The target is the molybdopterin synthase catalytic subunit from Ectothiorhodospira.

Target sequence: MTVVLHSDPLEPFSLVSEHERGLAPGSFGACALFVGTMRDFNDGEIVTGMTLEHYPGMTERELALIEDDARTRWPIQDSLIGHRVGRIEPGQPIVVVAAWSAHRQAAFEACQFLMEALKERAPLWKQEALEDGGRRWVSPSPNPSHQGGEGL

Starting minibinder sequence: ERLRYDFKVYYKEGGREETAPIRVIGDSLEEMVEYLAVFARKELGLSEEEVEEIVEEFKESVR

A model of the two together, with the target as the first chain:
Amino acid sequence: MTVVLHSDPLEPFSLVSEHERGLAPGSFGACALFVGTMRDFNDGEIVTGMTLEHYPGMTERELALIEDDARTRWPIQDSLIGHRVGRIEPGQPIVVVAAWSAHRQAAFEACQFLMEALKERAPLWKQEALEDGGRRWVSPSPNPSHQGGEGL
Amino acid sequence: ERLRYDFKVYYKEGGREETAPIRVIGDSLEEMVEYLAVFARKELGLSEEEVEEIVEEFKESVR
């Protein structure tokens, strides 16, 4: 499992390809991946840029815990989380998530879990730049689903 | 266990009232306080006095 925070532009498909070349040949039969890119709109407004900051050390640890959770729940051979921090322009990749497994269902499910858990649990601080030159701190995603003990 | 509290910081920037929503994270109240203090100091650029006021407001909000 691999967690990488990038302050430079991500190359999602190169990251996945390079990581896959490090896996034992024939050890997996599927790779599912997700690439998140920055949109130029949010909540009906034009967004001209975004800055992601974080609490150093905590982000990496949280992402590693998310990967451990996925490995506990699915028979994956490996996973990858690459996440951008710093200033991001519209159209640039923000995140890449990948999961390798023997079979497609586990790969898809683990990849979806990694993406959703990342959105809920990663301690990132987001500020958006707006068309009029203004900036706003963005509300975090809805509360974690620890209410009701869902055990994700 | 990791605690998460949604909180909103009210602060002044250039003479204007501003707000910053944040999910405050930590394994204890002490860690959450440190998390919030780092955000307020480093990202909002607030003085130690302002940070102390925000931390006290946070502590009251989680009672």
């Amino acid at each position: 499992m691999t967690v990488v925070l990038h302050s430079d532009p991500l190359e999602p498909f190169s990251l996945v390809s390079e990581h896959e070349r490090g896996l034992a040949p024939g050890s997996f039969g599927a790779c599912a991946l997700f690439v998140g890119t920055m949109r130029d709109f949010n909540d009906g407004e034009i967004v001209t840029g975004m800055t992601l900051e974080h609490y150093p050390g905590m982000t990496e640890r949280e992402l590693a815990l998310i990967e451990d959770d996925a490995r506990t729940r699915w028979p994956i051979q490996d996973s990858l989380i690459g996440h951008r921090v710093g200033r991001i322009e519209p159209g640039q990749p923000i995140v890449v998530v990948a999961a390798w497994s023997a079979h497609r269902q586990a790969a898809f499910e683990a990849c979806q879990f990694l993406m959703e858990a990342l959105k809920e649990r990663a301690p990132l601080w987001k500020q958006e730049a707006l068309e009029d030159g203004g900036r706003r701190w963005v509300s975090p995603s809805p509360n974690p689903s620890h209410q009701g003990g869902e055990g994700l | 266990e990791r605690l998460r509290y949604d909180f909103k910081v009210y602060y002044k920037e250039g003479g204007r009232e501003e707000t910053a929503p944040i999910r405050v994270i930590g394994d204890s109240l002490e860690e959450m306080v440190e998390y919030l203090a780092v955000f307020a100091r480093k990202e909002l650029g607030l003085s130690e006095e302002e940070v102390e006021e925000i931390v006290e407001e946070f502590k009251e909000s989680v009672r």

Every structure here, and every gain, loss or lack of change, comes from computation rather than measurement.

Round 1 introduces G14N, I25F and D27Y into the binder, and the result is superior by the score. On the second strand, I25 lies against target M58 and P123, whereas the broader F25 ring covers R121, A122 and P123. In the following loop, Y27 just reaches target L65, while position 14 stays out of contact. Added aromatic surface may explain the gain, though no mutation is tested alone. This design becomes the parent.

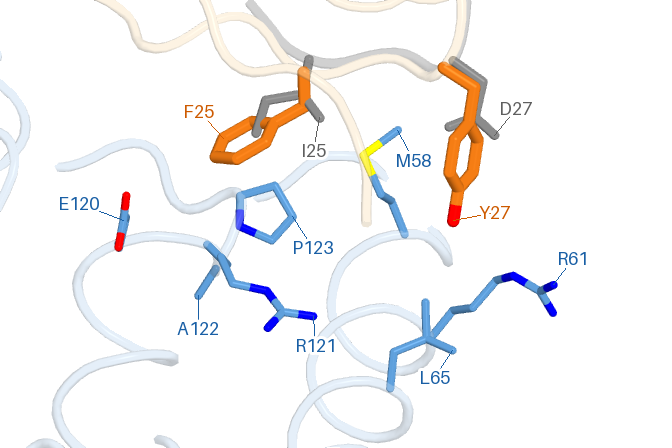
I25F and D27Y near target M58, L65 and R121 to P123, with old side chains gray, new ones orange and target residues blue. These views use one predicted model apiece and draw its polar contacts as dashes; the text counts only contacts that most of the models share.

In round 2, R2I is predicted to be beneficial. Binder R2 forms a salt bridge with target E62 but also brings its positive charge near R61. Isoleucine sheds both interactions and packs against target M58, E62 and R121, while binder Y27 settles against R61 and hydrogen bonds to E62. Nonpolar packing seems to suit this spot better than charge, and I2 is kept.

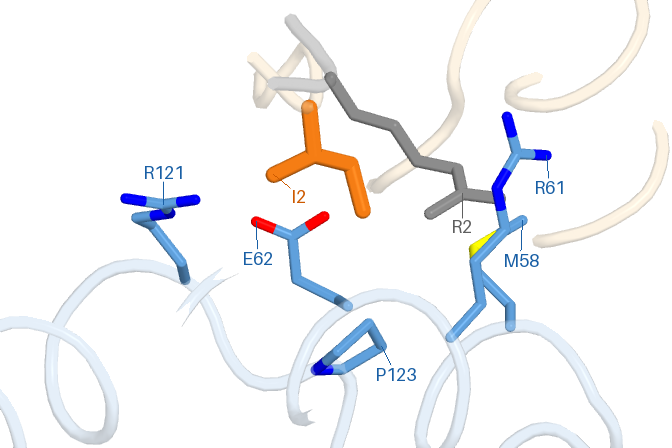
R2I with target M58, R61, E62 and R121.

Round 3 pairs Y35G with F39M on the binder's first helix, and predicted affinity is much lower. In the parent, Y35 nestles among target Y55, M58, P123 and W125, hydrogen bonding to the last, while F39 meets W125 and W137. The variant cannot be placed reliably on the target. Removing both rings probably strips a hydrophobic core from the interface.

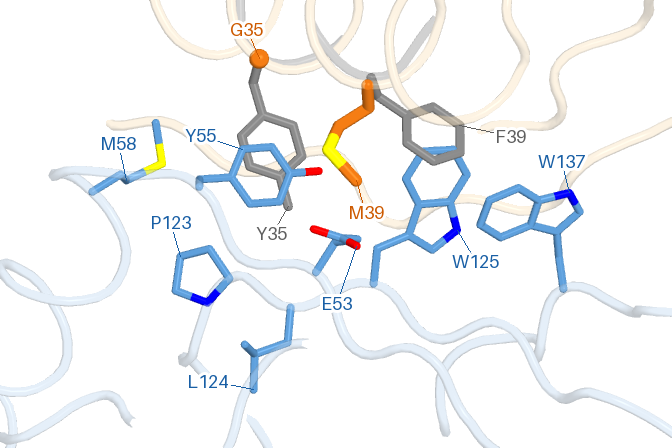
Y35G and F39M with target Y55, M58, W125 and W137.

R4Y, Y27D and E43P, in round 4, are far inferior by the score. Binder position 4 trades its salt bridge with target E120 for a hydrogen bond to N143, and D27 loses the tyrosine's hold on R61, E62 and L65. P43 retains the old packing, although proline can strain a helix. Any of these could contribute.

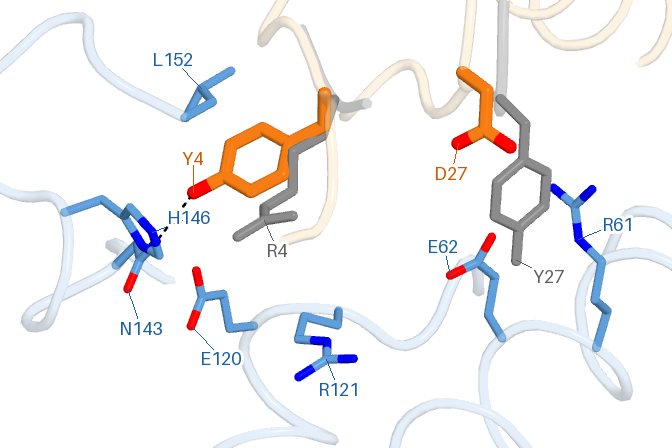
R4Y and Y27D with target R61, E62, E120 and N143.

Round 5 tries R23L with Y35W, a combination predicted to be strongly deleterious. Binder L23 still touches target P140 but lacks the arginine's salt bridge and hydrogen bond to E120. The bulkier W35 reaches target P56 while losing P123 and the hydrogen bond to W125. Extra hydrophobic bulk apparently fails to replace these polar links.

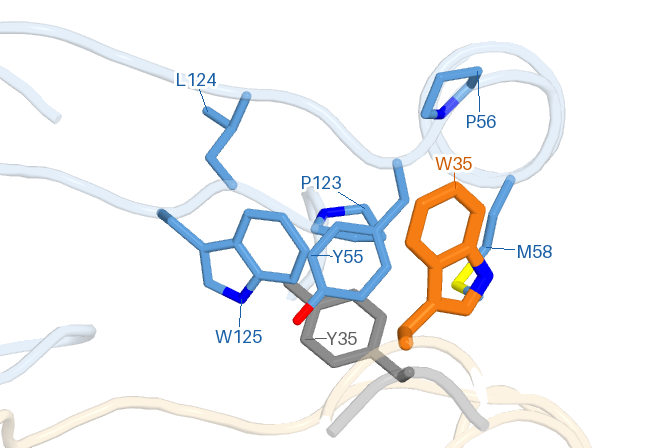
Y35W with target Y55, P56, P123 and W125.

Predicted affinity for R4G with F39L, in round 6, is far lower. Glycine has no side chain to pair with target E120, and binder R23 loses its bonds to that residue too. L39 touches target Y55 and W125 but no longer W137. Two parts of the interface change at once, so their shares of the loss are unclear.

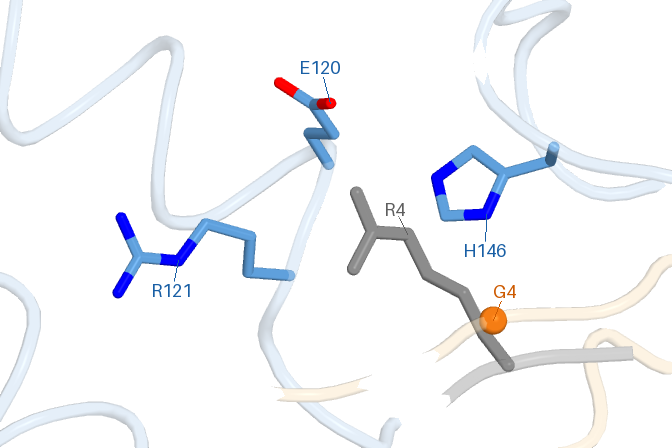
R4G with target E120, R121 and H146.

Round 7 makes only Y27F, which is far inferior by the score. The binder's ring still rests on target R61 and L65, but without a hydroxyl it cannot hydrogen bond to E62. Binder I2 also loses contact with target R121. Since just one oxygen is removed, that hydrogen bond appears to matter greatly.

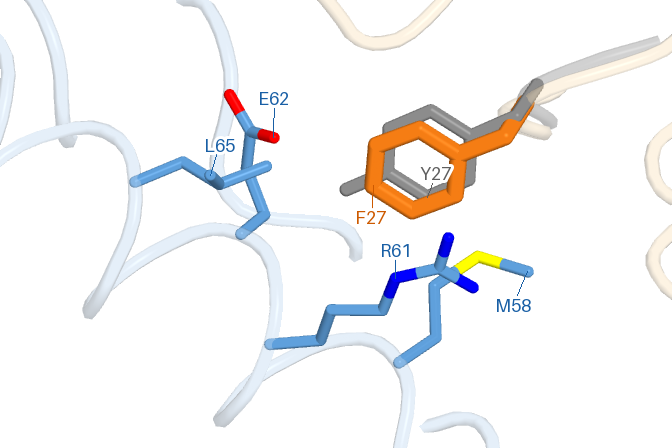
Y27F with target R61, E62 and L65.

In round 8, I2R, I22L and Y27D together are predicted to be highly deleterious. Binder R2 regains its salt bridge with target E62, along with the like charge near R61. D27 only grazes target R61, and L22 sits more loosely on W125 than isoleucine does. The loss is consistent with rounds 2 and 7, which favor I2 and Y27.

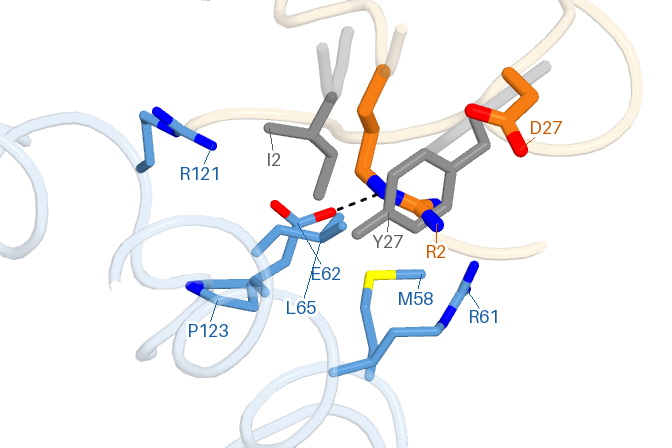
I2R and Y27D with target M58, R61, E62 and L65.

Y27L, the mutation of round 9, gives much lower predicted affinity. No dependable binding arrangement emerges, so the new contacts are unknown. Leucine offers neither a flat ring for target R61 and L65 nor a hydroxyl for E62, suggesting that hydrophobicity alone is insufficient here.

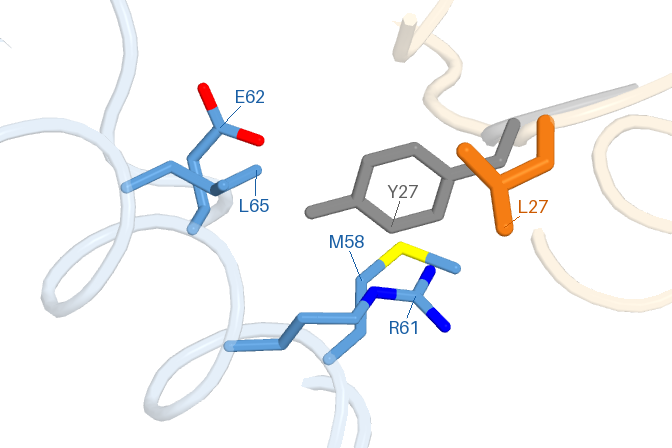
Y27L with target R61, E62 and L65.

Round 10 combines V38A and E43K, and the pair is superior by the score. Binder E43 places a negative charge beside target E53. Lysine turns this into a salt bridge while still lying along W125 and W137. The smaller A38 only brushes target Y55, where valine packs firmly. The charge reversal is the likelier cause, though it is not isolated, and both mutations enter the parent.

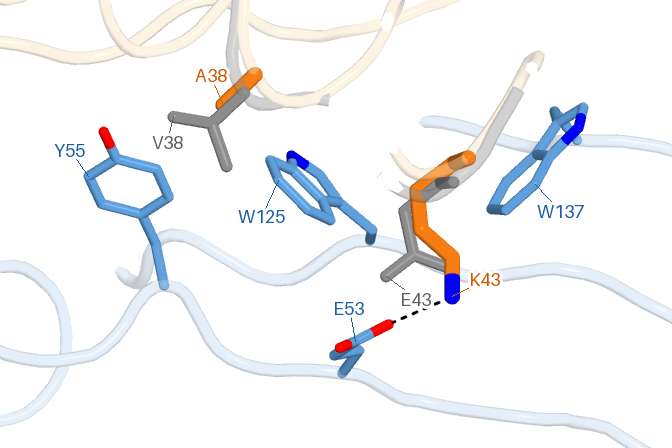
E43K and V38A with target E53, Y55, W125 and W137.

Round 11 tests F39L alone, and it is predicted to be severely deleterious. Binder F39 spans target W125 and W137, but leucine reaches only W125, and binder R23 also loses its bonds to target E120. A ring seems necessary to bridge the two tryptophans, which could partly explain rounds 3 and 6.

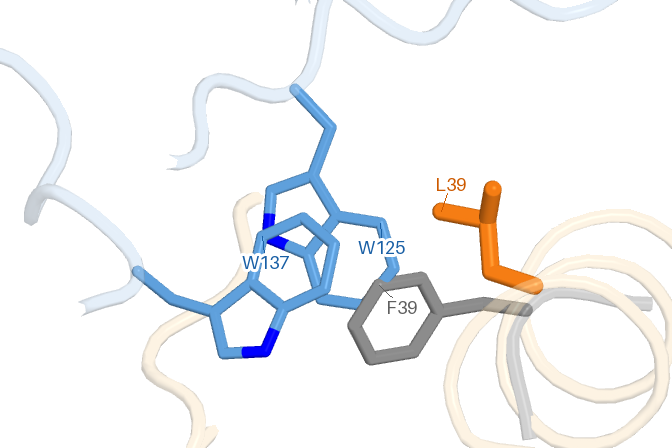
F39L with target W125 and W137.

E31Q, in round 12, is predicted to be neutral. Either side chain on this binder helix makes only a glancing contact with target M58, so the negative charge probably contributes little. The parent keeps E31.

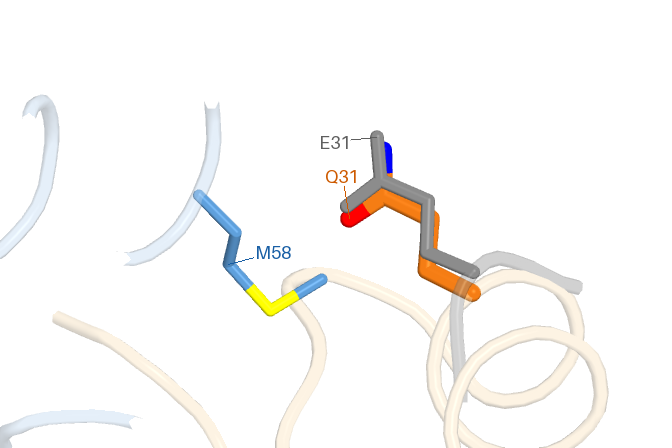
E31Q beside target M58.

With P21V and E31R in round 13, the design is far inferior by the score. The parent's P21 rests on target W137 and V138, but the variant has no trustworthy placement from which to read contacts. Arginine at binder position 31 might be repelled by target R61, though the cause remains unresolved.

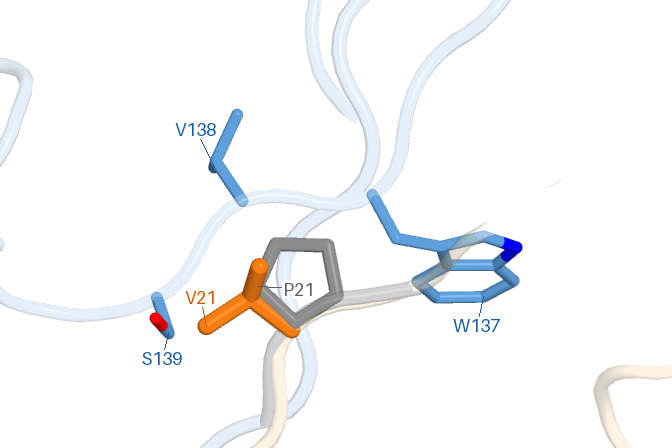
P21V, with the variant laid onto the parent's pose, near target W137, V138 and S139.

Round 14 brings Y10H and F25Y, and predicted affinity is higher. Binder position 10 has no lasting target contact before or after. Y25 preserves the ring's packing on target R121, A122 and P123 and adds hydrogen bonds to the backbone of E120 and A122. The new hydroxyl is a plausible source of the gain, although H10 could act through the fold. Both are carried forward.

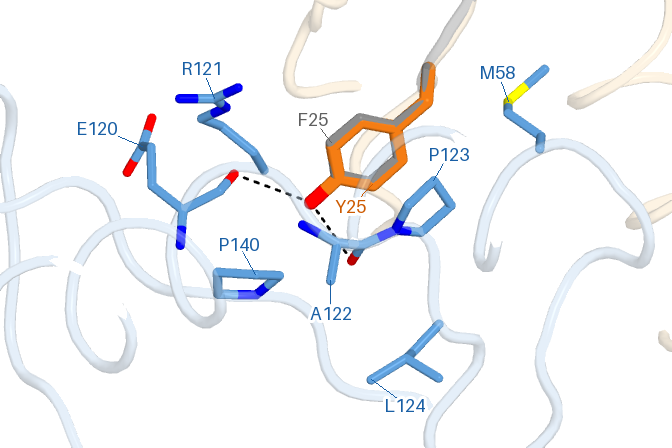
F25Y with target E120, R121, A122 and P123.

The round 15 mutations, Y11F and Y25S, are predicted to be strongly deleterious. Binder S25 keeps a hydroxyl but makes neither backbone hydrogen bond, and only skims target M58 and P123. F11 gives up a faint contact with target W137. The larger structural loss is at position 25, where the ring probably both packs and carries the hydroxyl within reach.

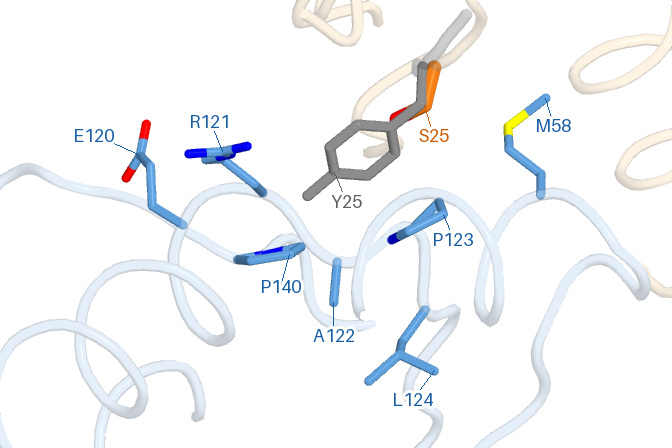
Y25S with target M58 and E120 to P123.

Round 16 applies R4A, Y25W and Y27M, for a much lower predicted affinity. The complex is too uncertain to interpret. The mutations remove the binder's R4 salt bridge to target E120 and both tyrosine hydroxyls, so the result says little about tryptophan itself.

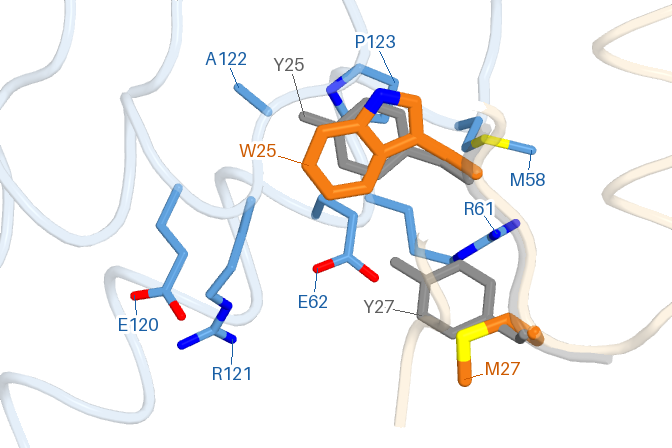
Y25W and Y27M with target R61, E62 and E120 to P123.

In round 17, P21K is about level with the parent by the score. Proline packs on target W137, whereas lysine touches V138 and, having a backbone NH, can form a main-chain hydrogen bond with W137. The exchange seems to balance out, showing that proline is not essential. The parent retains P21.

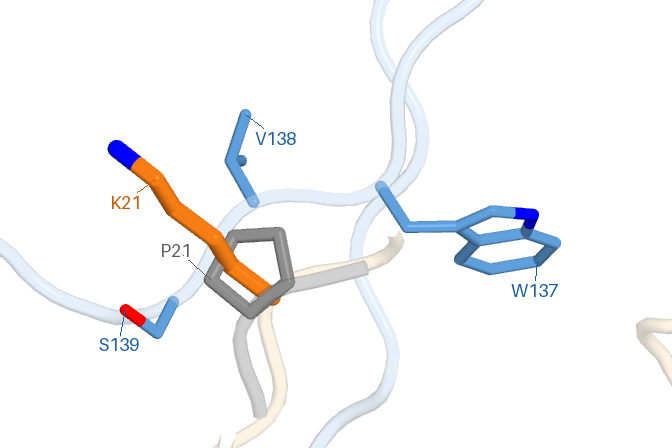
P21K with target W137 and V138.

Round 18 joins E1D to Y25Q and is far inferior by the score. The shorter binder D1 no longer reaches target R121. Q25 hydrogen bonds to the R121 backbone but packs only on P123, and binder I2 loses much of its packing too. A flexible polar side chain appears to be a poor substitute for the ring, though D1 may share the cost.

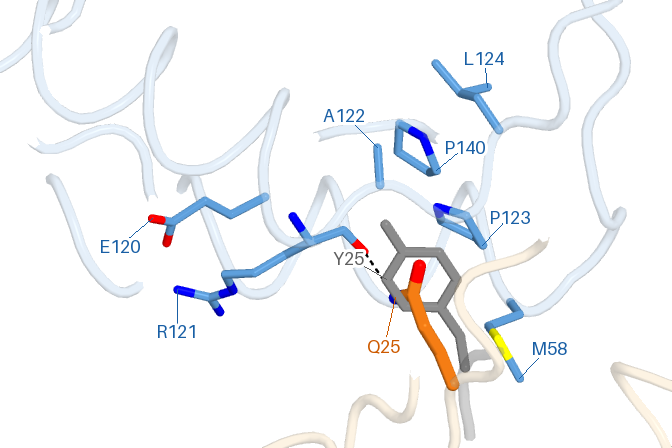
Y25Q with target E120, R121, A122 and P123.

R23Q, in round 19, is predicted to be deleterious. Glutamine packs on target S139 and P140 but loses the salt bridge and backbone hydrogen bond to E120, and binder R4 loses its own salt bridge there. As with leucine in round 5, an uncharged residue at position 23 seems to loosen the binder's hold on E120.

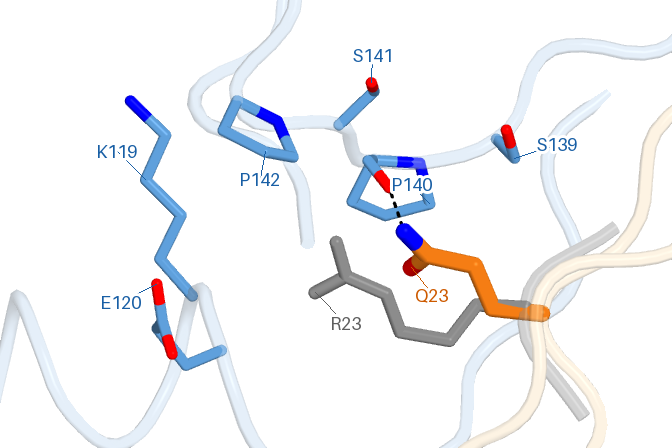
R23Q with target E120, S139 and P140.

The best design overall is that of round 14, which carries R2I, Y10H, G14N, I25Y, D27Y, V38A and E43K. It is far superior to the start by the score, and its interface is predicted with confidence.

Final sequence: EILRYDFKVHYKENGREETAPIRVYGYSLEEMVEYLAAFARKKLGLSEEEVEEIVEEFKESVR

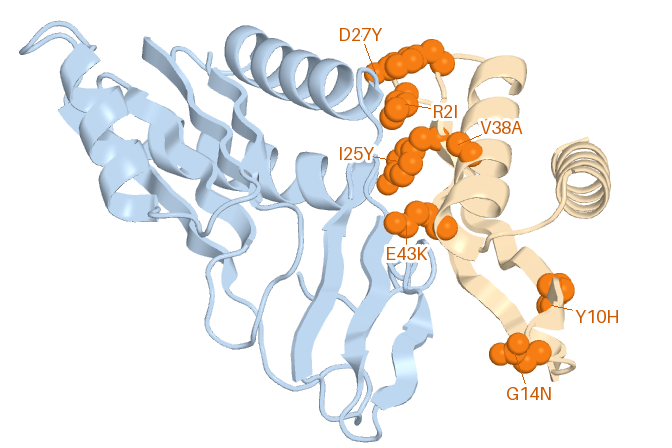
The final complex, with the target pale blue, the binder pale orange and side chains that differ from the start as orange spheres.

The predictions favor a binder that covers this target's exposed hydrophobic surface with aromatic rings. Binder F39 bridges target W125 and W137, and Y35 fits among Y55, M58, P123 and W125, though it is never mutated alone. Tyrosine is preferred at binder positions 25 and 27, where ring packing comes with hydrogen bonds to the target's E120 and A122 backbone and to E62, respectively.

Around these rings, the predictions favor nonpolar isoleucine at binder position 2, arginines at 4 and 23 facing target E120, and lysine at 43 facing E53. Positions 21 and 31 tolerate lysine and glutamine, respectively. They disfavor shrinking the interface rings, removing the hydroxyl at 27, neutralizing R23, and placing like charges beside target R61 or E53.